Side-chain recognition in a minibinder for a bacterial response regulator domain

The target is a response regulatory domain-containing protein from Bacteroidota.

Target sequence: MKKILIVDDEPNIVMSLEYTFKKNNFEVFIARDGQEALDILKNQLPDIIILDVMMPMVDGYSTLEQIKQEPRLENCKVIFLSAKNKEKDIEKGLSLGANLYITKPFSLKKLVEQAQELLN

Starting binder sequence: SDEMWEEFQELFRENPRAMDMVLEIFPRNIQGGDEDEDEEEEEYENITEEELEQAARVLFRYRRRYLRWWNRRR

In silico complex, binder last:
């Protein structure tokens, strides 16, 4: 069973993602900010992380930087999911090691397809 | 959230296809972005107004419980 960590502080987005990925046979873990995500990652090795960029306190870029400092997490795939949609924001996310950068608003169907393709 | 997931599944067993459509529409409406009207039109052609209303009611009940759970942790 594939594992996904969803990191976002918008409950309606998290609810929709949780439903959809559980329907697709993922085990779902939820973090509401970057620190909560890092705490979960101490004990879990998800196959994919969906990571919001614009979070209070610890943003998604800083969170990914810390994830990449952990050798045991090197195989985790990371999708940024963000309202920041300028080319420089996307380029920054990808340069930090994200496998995909998806802008809000997004299609839930397309996101699931892209996540599954990334793990194929 | 496993308890809420089990309750959610019970609520949606009667109309899972309409629920999938409502969930696809729901994030777009909340995000406040541009919507593709042509894609929405195609999805609505296969679902009756009654089925859509039923799915929306189930979604709002689930969302209300989810938000209570979410706010307890903050």
């Amino acid at each position: 069973m594939k594992k996904i960590l969803i990191v976002d502080d918008e409950p309606n987005i998290v609810m929709s993602l949780e439903y959809t990925f559980k329907k697709n046979n993922f085990e779902v873990f939820i973090a509401r900010d970057g620190q909560e995500a890092l705490d979960i990652l101490k004990n879990q090795l998800p196959d994919i992380i969906i990571l919001d960029v614009m979070m209070p306190m610890v943003d998604g870029y800083s969170t990914l930087e810390q994830i990449k400092q952990e050798p045991r997490l090197e195989n985790c795939k990371v999708i940024f999911l963000s309202a920041k949609n300028k080319e420089k924001d996307i380029e920054k996310g990808l340069s930090l090691g994200a496998n995909l950068y998806i802008t809000k608003p997004f299609s839930l169907k397309k996101l699931v397809e892209q996540a599954q393709e990334l793990l194929n | 959230s496993d308890e809420m997931w089990e309750e959610f599944q019970e609520l949606f067993r009667e109309n899972p296809r309409a629920m999938d459509m409502v969930l696809e529409i729901f994030p777009r409406n909340i995000q406040g972005g541009d919507e593709d009207e042509d894609e929405e039109e195609e999805e609505y052609e296969n679902i009756t107004e009654e089925e859509l209303e039923q799915a929306a009611r189930v979604l709002f009940r689930y969302r209300r419980r989810y938000l209570r759970w979410w706010n307890r942790r903050r």

All structures here are computed, and every verdict on binding comes from a prediction of the interface, not a measurement.

The first variant, G33M in a binder loop, leaves predicted affinity essentially unchanged. The starting design, which serves as the baseline, has no reliably modelled position on the target, so its contacts are unknown. The methionine rests against target P105, but to no evident benefit.

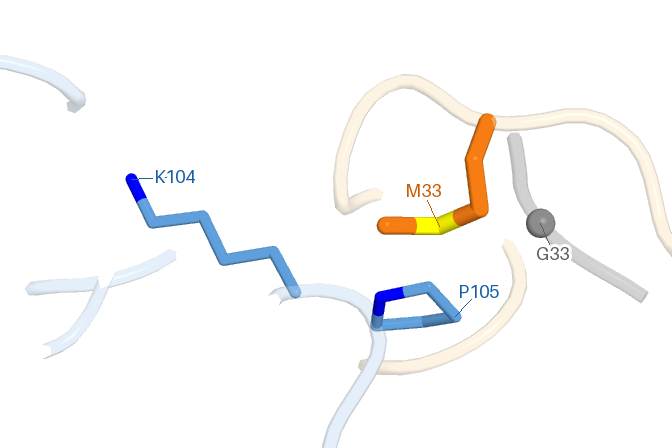
Binder mutation G33M near target K104 and P105, with the old side chain in gray, the new one in orange and target residues in blue. Each close-up shows one of several predicted models, with close polar atoms joined by dashes; the discussion ignores those that don't recur across predictions.

Q31N, in the binder's second helix, also makes little difference to predicted binding. The shorter amide lies against target I13, a contact that does not improve on the baseline.

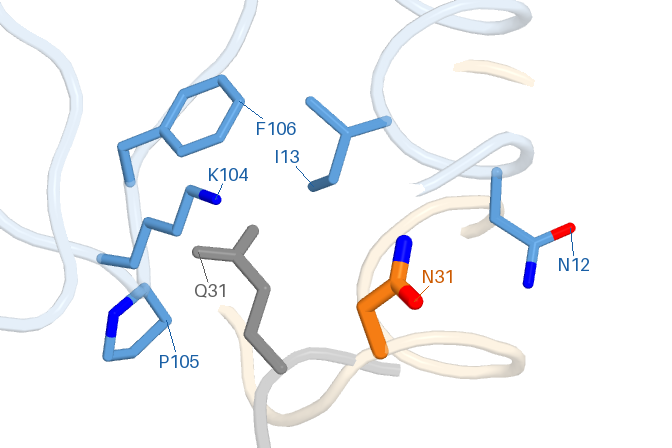
Q31N with target N12, I13, K104, P105 and F106.

Next door, I30V has no clear effect on predicted affinity. It removes a methyl group, and the binder's placement is uncertain with either residue.

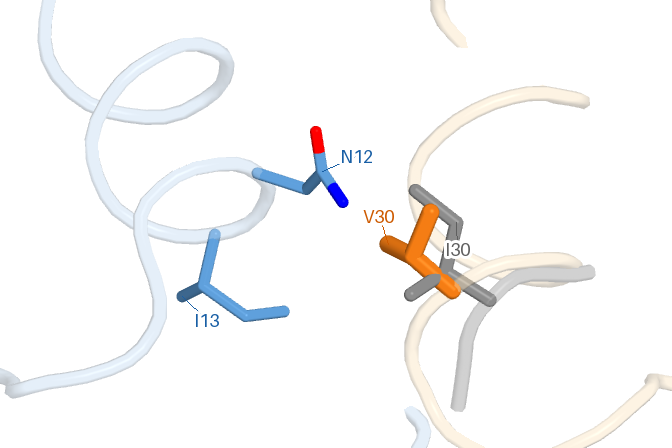
I30V with target N12 and I13.

Y66R, in the fourth helix, is predicted to weaken binding. An aromatic ring gives way to a flexible, charged chain, but neither design docks convincingly, so no contact explains the loss.

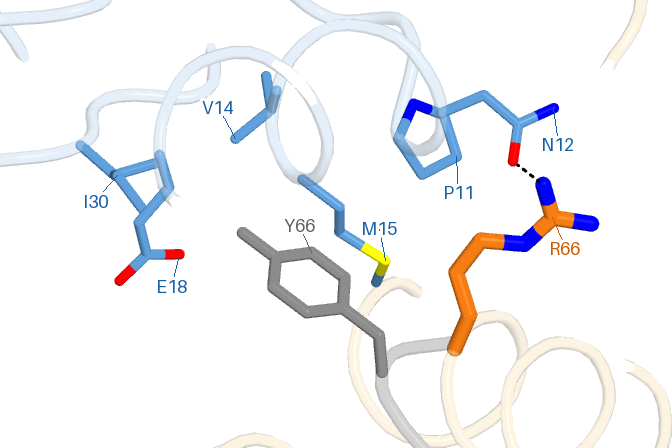
Y66R with target P11, N12, V14, M15, E18 and I30.

One turn further along, W70M is expected to reduce affinity. The docking is again uncertain, and it is only an inference that methionine cannot replace the broad, flat surface of tryptophan.

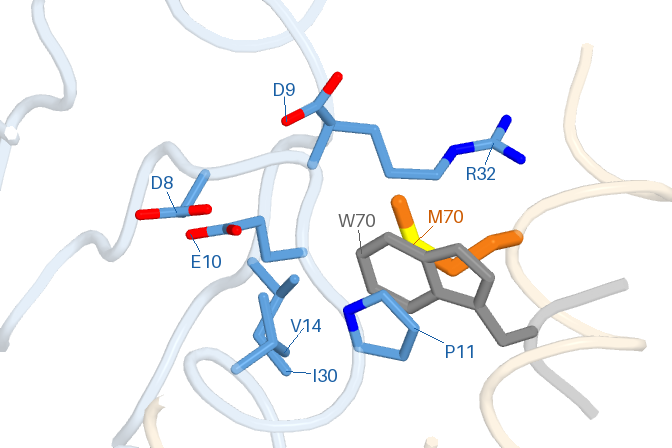
W70M with target D8, D9, E10, P11, V14, I30 and R32.

With D38E in the third helix, predicted affinity stays about level. The side chain lengthens and keeps its charge, and the complex remains poorly defined.

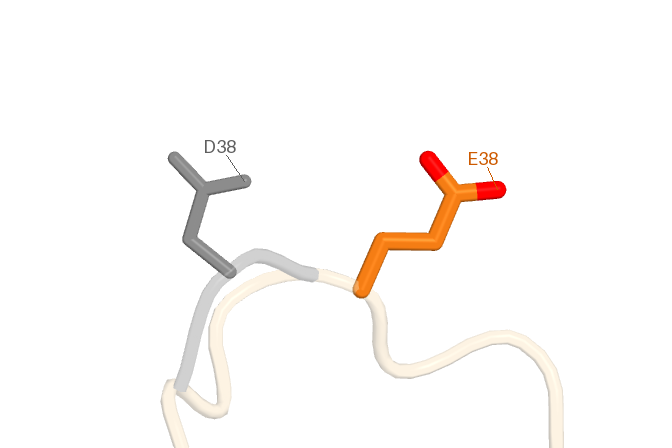
D38E, with the old binder overlaid on the new pose and no target residue near enough to draw.

The loop mutation D34N is likewise neutral for predicted binding. It removes a negative charge, and the asparagine finds no lasting partner on the target.

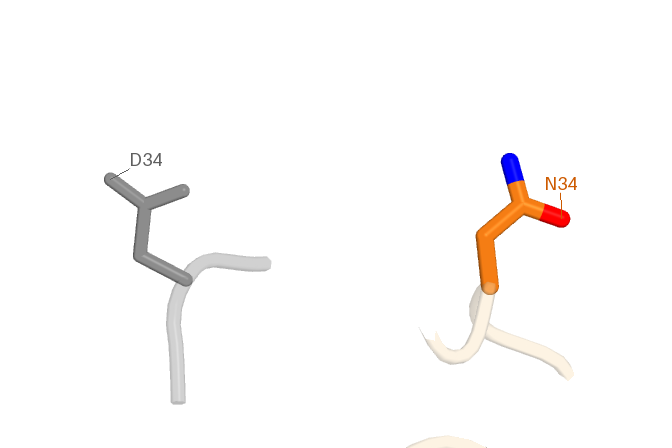
D34N, with the old binder overlaid on the new pose and no target residue within drawing range.

L23M, in the second helix, is predicted to strengthen binding greatly. Where the leucine design had no dependable placement, the methionine packs against target Y19. Both residues are nonpolar, so shape is the likely difference: an unbranched, flexible chain may settle against the ring where branched leucine cannot. This variant becomes the baseline.

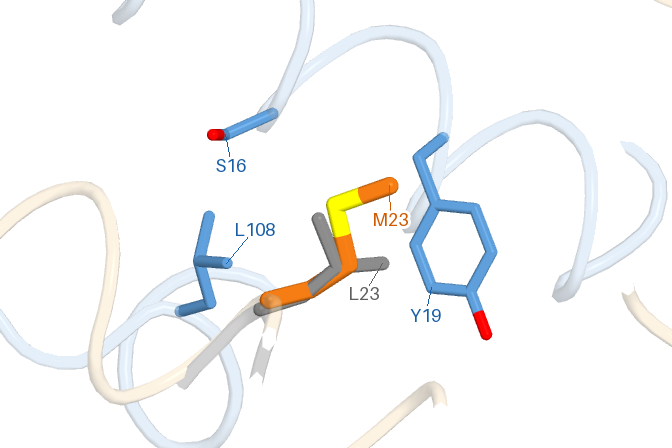
L23M with target S16, Y19 and L108.

Predicted affinity is much lower with the neighbouring mutation E24R. In the baseline, the glutamate packs against target S107 and L108, and hydrogen bonds to S107 and to the backbone of L108 and K109. These residues lie at the start of a target helix, where exposed backbone NH groups suit a carboxylate. Arginine is a positively charged donor, which probably explains why the variant no longer docks in a defined way.

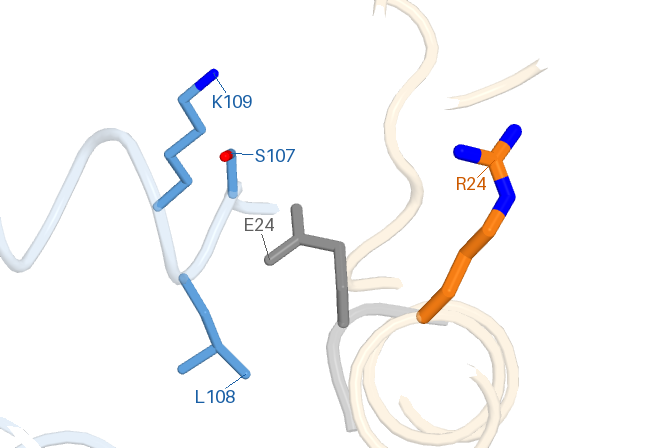
E24R with target S107, L108 and K109.

W70T is expected to reduce affinity sharply. The baseline tryptophan covers target D9, P11, V14 and R32, and its backbone hydrogen bonds to R32. With threonine, the binder's placement becomes unreliable. Together with W70M, this suggests that the patch needs a large ring to span it.

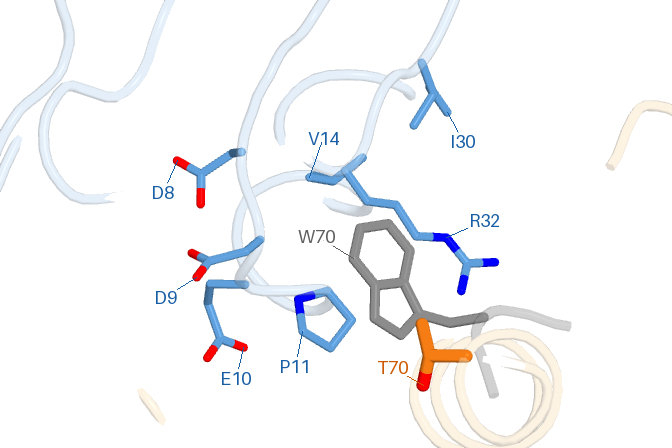
W70T overlaid on the earlier design's pose, with target D8, D9, E10, P11, V14, I30 and R32.

In the first helix, F12G is predicted to weaken binding severely. The phenylalanine packs against target Y19, whereas glycine makes no stable contact. Binder F8 now meets Y19 but evidently does not compensate. Binder D2 loses its salt bridge to target K22, although like-charge approaches between D2 and target E18 and between binder R74 and target R32 also vanish. The lost aromatic packing is a plausible cause, and glycine may loosen the helix too.

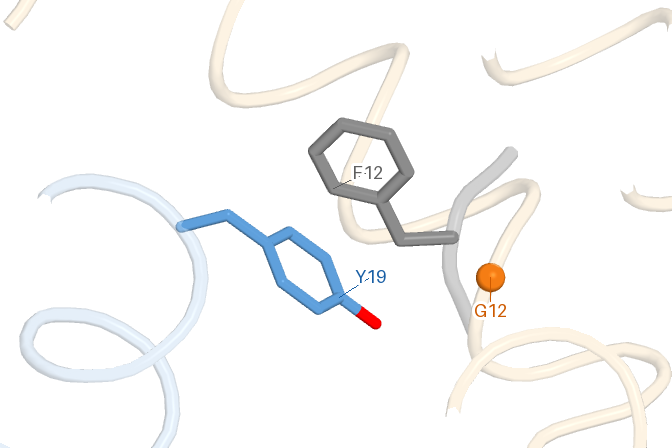
F12G with target Y19.

P27N, in the second helix, is expected to enhance affinity. The proline only packs against target L108. Asparagine keeps that contact, adds packing on S16, and hydrogen bonds to S16 and the backbone of F106. Nearby, binder M23 gains contact with target S16 and L108, and binder I30 with target I13. The amide seems to satisfy polar groups that proline cannot, and removing a proline may also let the helix seat more closely. The baseline now carries both L23M and P27N.

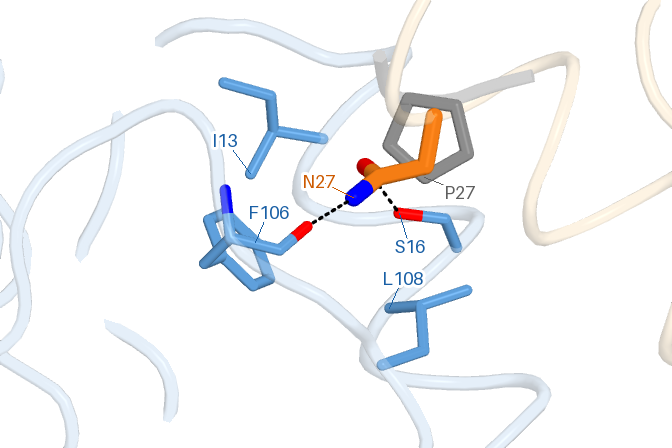
P27N with target I13, S16, F106 and L108.

L67F, in the fourth helix, leaves predicted affinity about where it was. Leucine touches target P11, and phenylalanine reaches N12 as well. The extra contact brings no clear gain, so leucine stays.

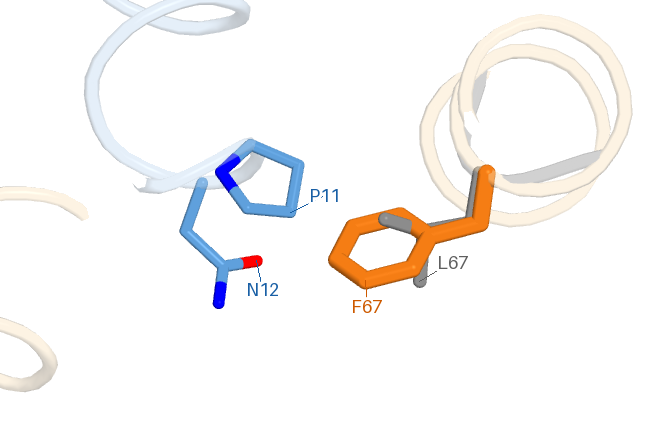
L67F with target P11 and N12.

At the binder's C-terminus, R74I is predicted neither to strengthen nor to weaken binding appreciably. The arginine sits near the like charge of target R32, while isoleucine makes no persistent contact. The repulsion probably costs little at an exposed, mobile chain end.

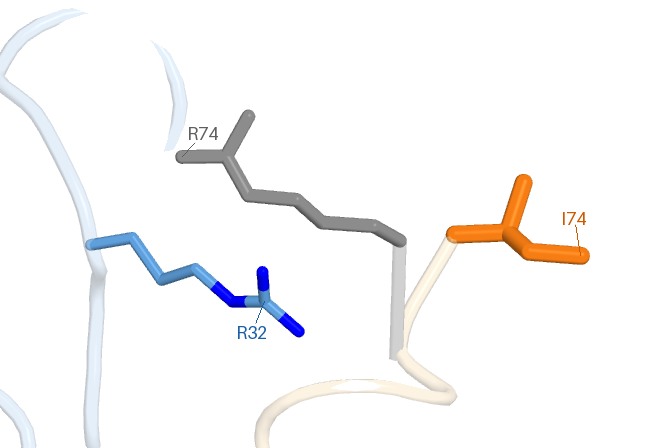
R74I with target R32.

M23D lowers predicted affinity markedly. The baseline methionine lies across target S16, Y19 and L108. Aspartate still touches Y19, hydrogen bonds to it and forms a salt bridge with target K23, but gives up S16 and L108. The surroundings rearrange: binder F8 and V22 meet Y19 and binder F26 meets S16, while binder F12 leaves Y19 and binder D20 loses its hydrogen bond to Y19 and its packing on target K23. The new polar contacts apparently cannot repay the loss of a well-fitted nonpolar chain.

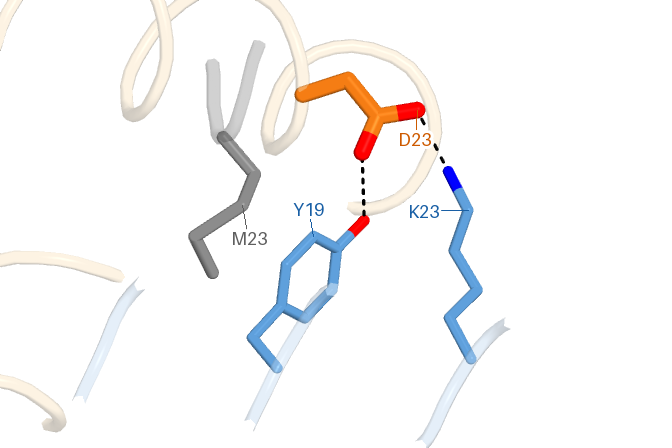
M23D with target Y19 and K23, the old binder overlaid on the new pose.

Y66F is expected to reduce affinity substantially. The tyrosine packs against target V14, M15 and E18 and hydrogen bonds to E18, whereas phenylalanine retains only M15. Further away, binder Q31 loses contact with target K104, and binder R73 loses its salt bridge to target E36. Since only a hydroxyl is removed, its bond to E18 probably holds the ring in register. Y66R, which also lowered predicted affinity, suggests that a donor without the ring is not enough either.

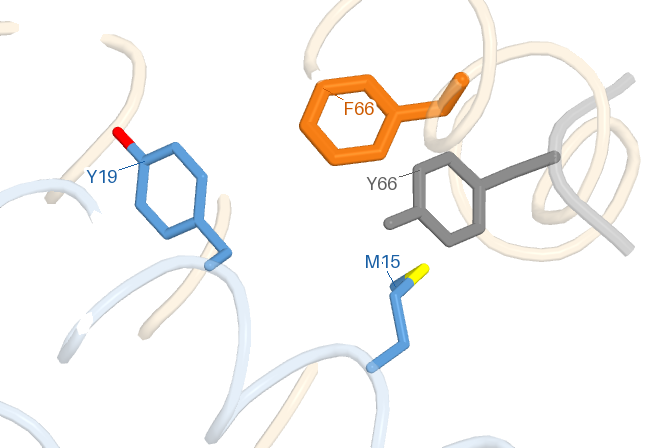
Y66F with target M15 and Y19, the old binder overlaid on the new pose.

R73A, late in the fourth helix, produces no appreciable change in predicted affinity. The arginine forms a salt bridge with target E36 but also presses against the positively charged target R32, and alanine engages neither. The attraction and repulsion may roughly cancel, and the baseline is kept.

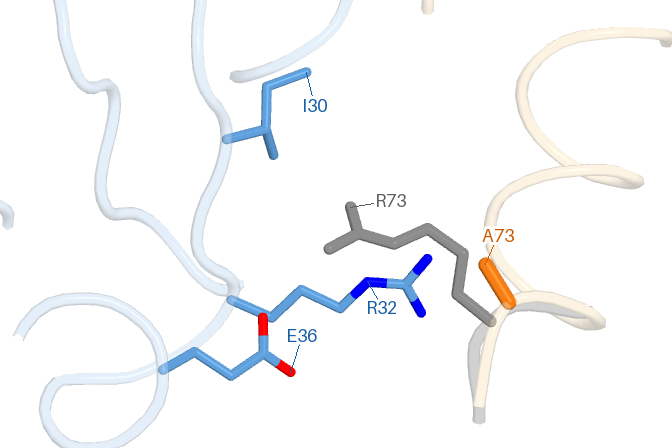
R73A with target I30, R32 and E36.

The best design carries L23M and P27N. It has a confidently modelled interface and a much higher predicted affinity than the starting binder.

Final binder sequence: SDEMWEEFQELFRENPRAMDMVMEIFNRNIQGGDEDEDEEEEEYENITEEELEQAARVLFRYRRRYLRWWNRRR

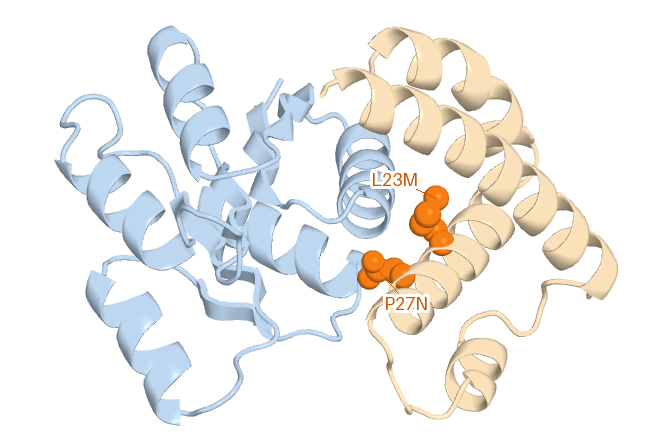
The final complex, with the target in pale blue, the binder in pale orange and the side chains that differ from the start as orange spheres.

For this target, the predictions favor a second binder helix that combines nonpolar fit with well-placed hydrogen bonds. Position 23 does best with flexible methionine across target S16, Y19 and L108. Position 24 favors a carboxylate facing the helix start at target S107 to K109, and position 27 a small amide that reaches target S16 and the F106 backbone. Aromatic residues supply further anchors: binder F12 against target Y19, binder Y66 with its ring on target V14 and M15 and its hydroxyl on E18, and binder W70 over target D9, P11, V14 and R32.

The predictions disfavor shrinking those aromatic residues, removing the hydroxyl at 66, reversing the charge at 24, or putting leucine or aspartate at 23. Binder positions 67, 73 and 74 tolerate the substitutions tried, while the neutral results at 30, 31, 33, 34 and 38 say less because they come from a poorly docked baseline. An added contact or a relieved repulsion does not by itself raise predicted affinity, which responds most to the shape and hydrogen bonding of the anchoring side chains.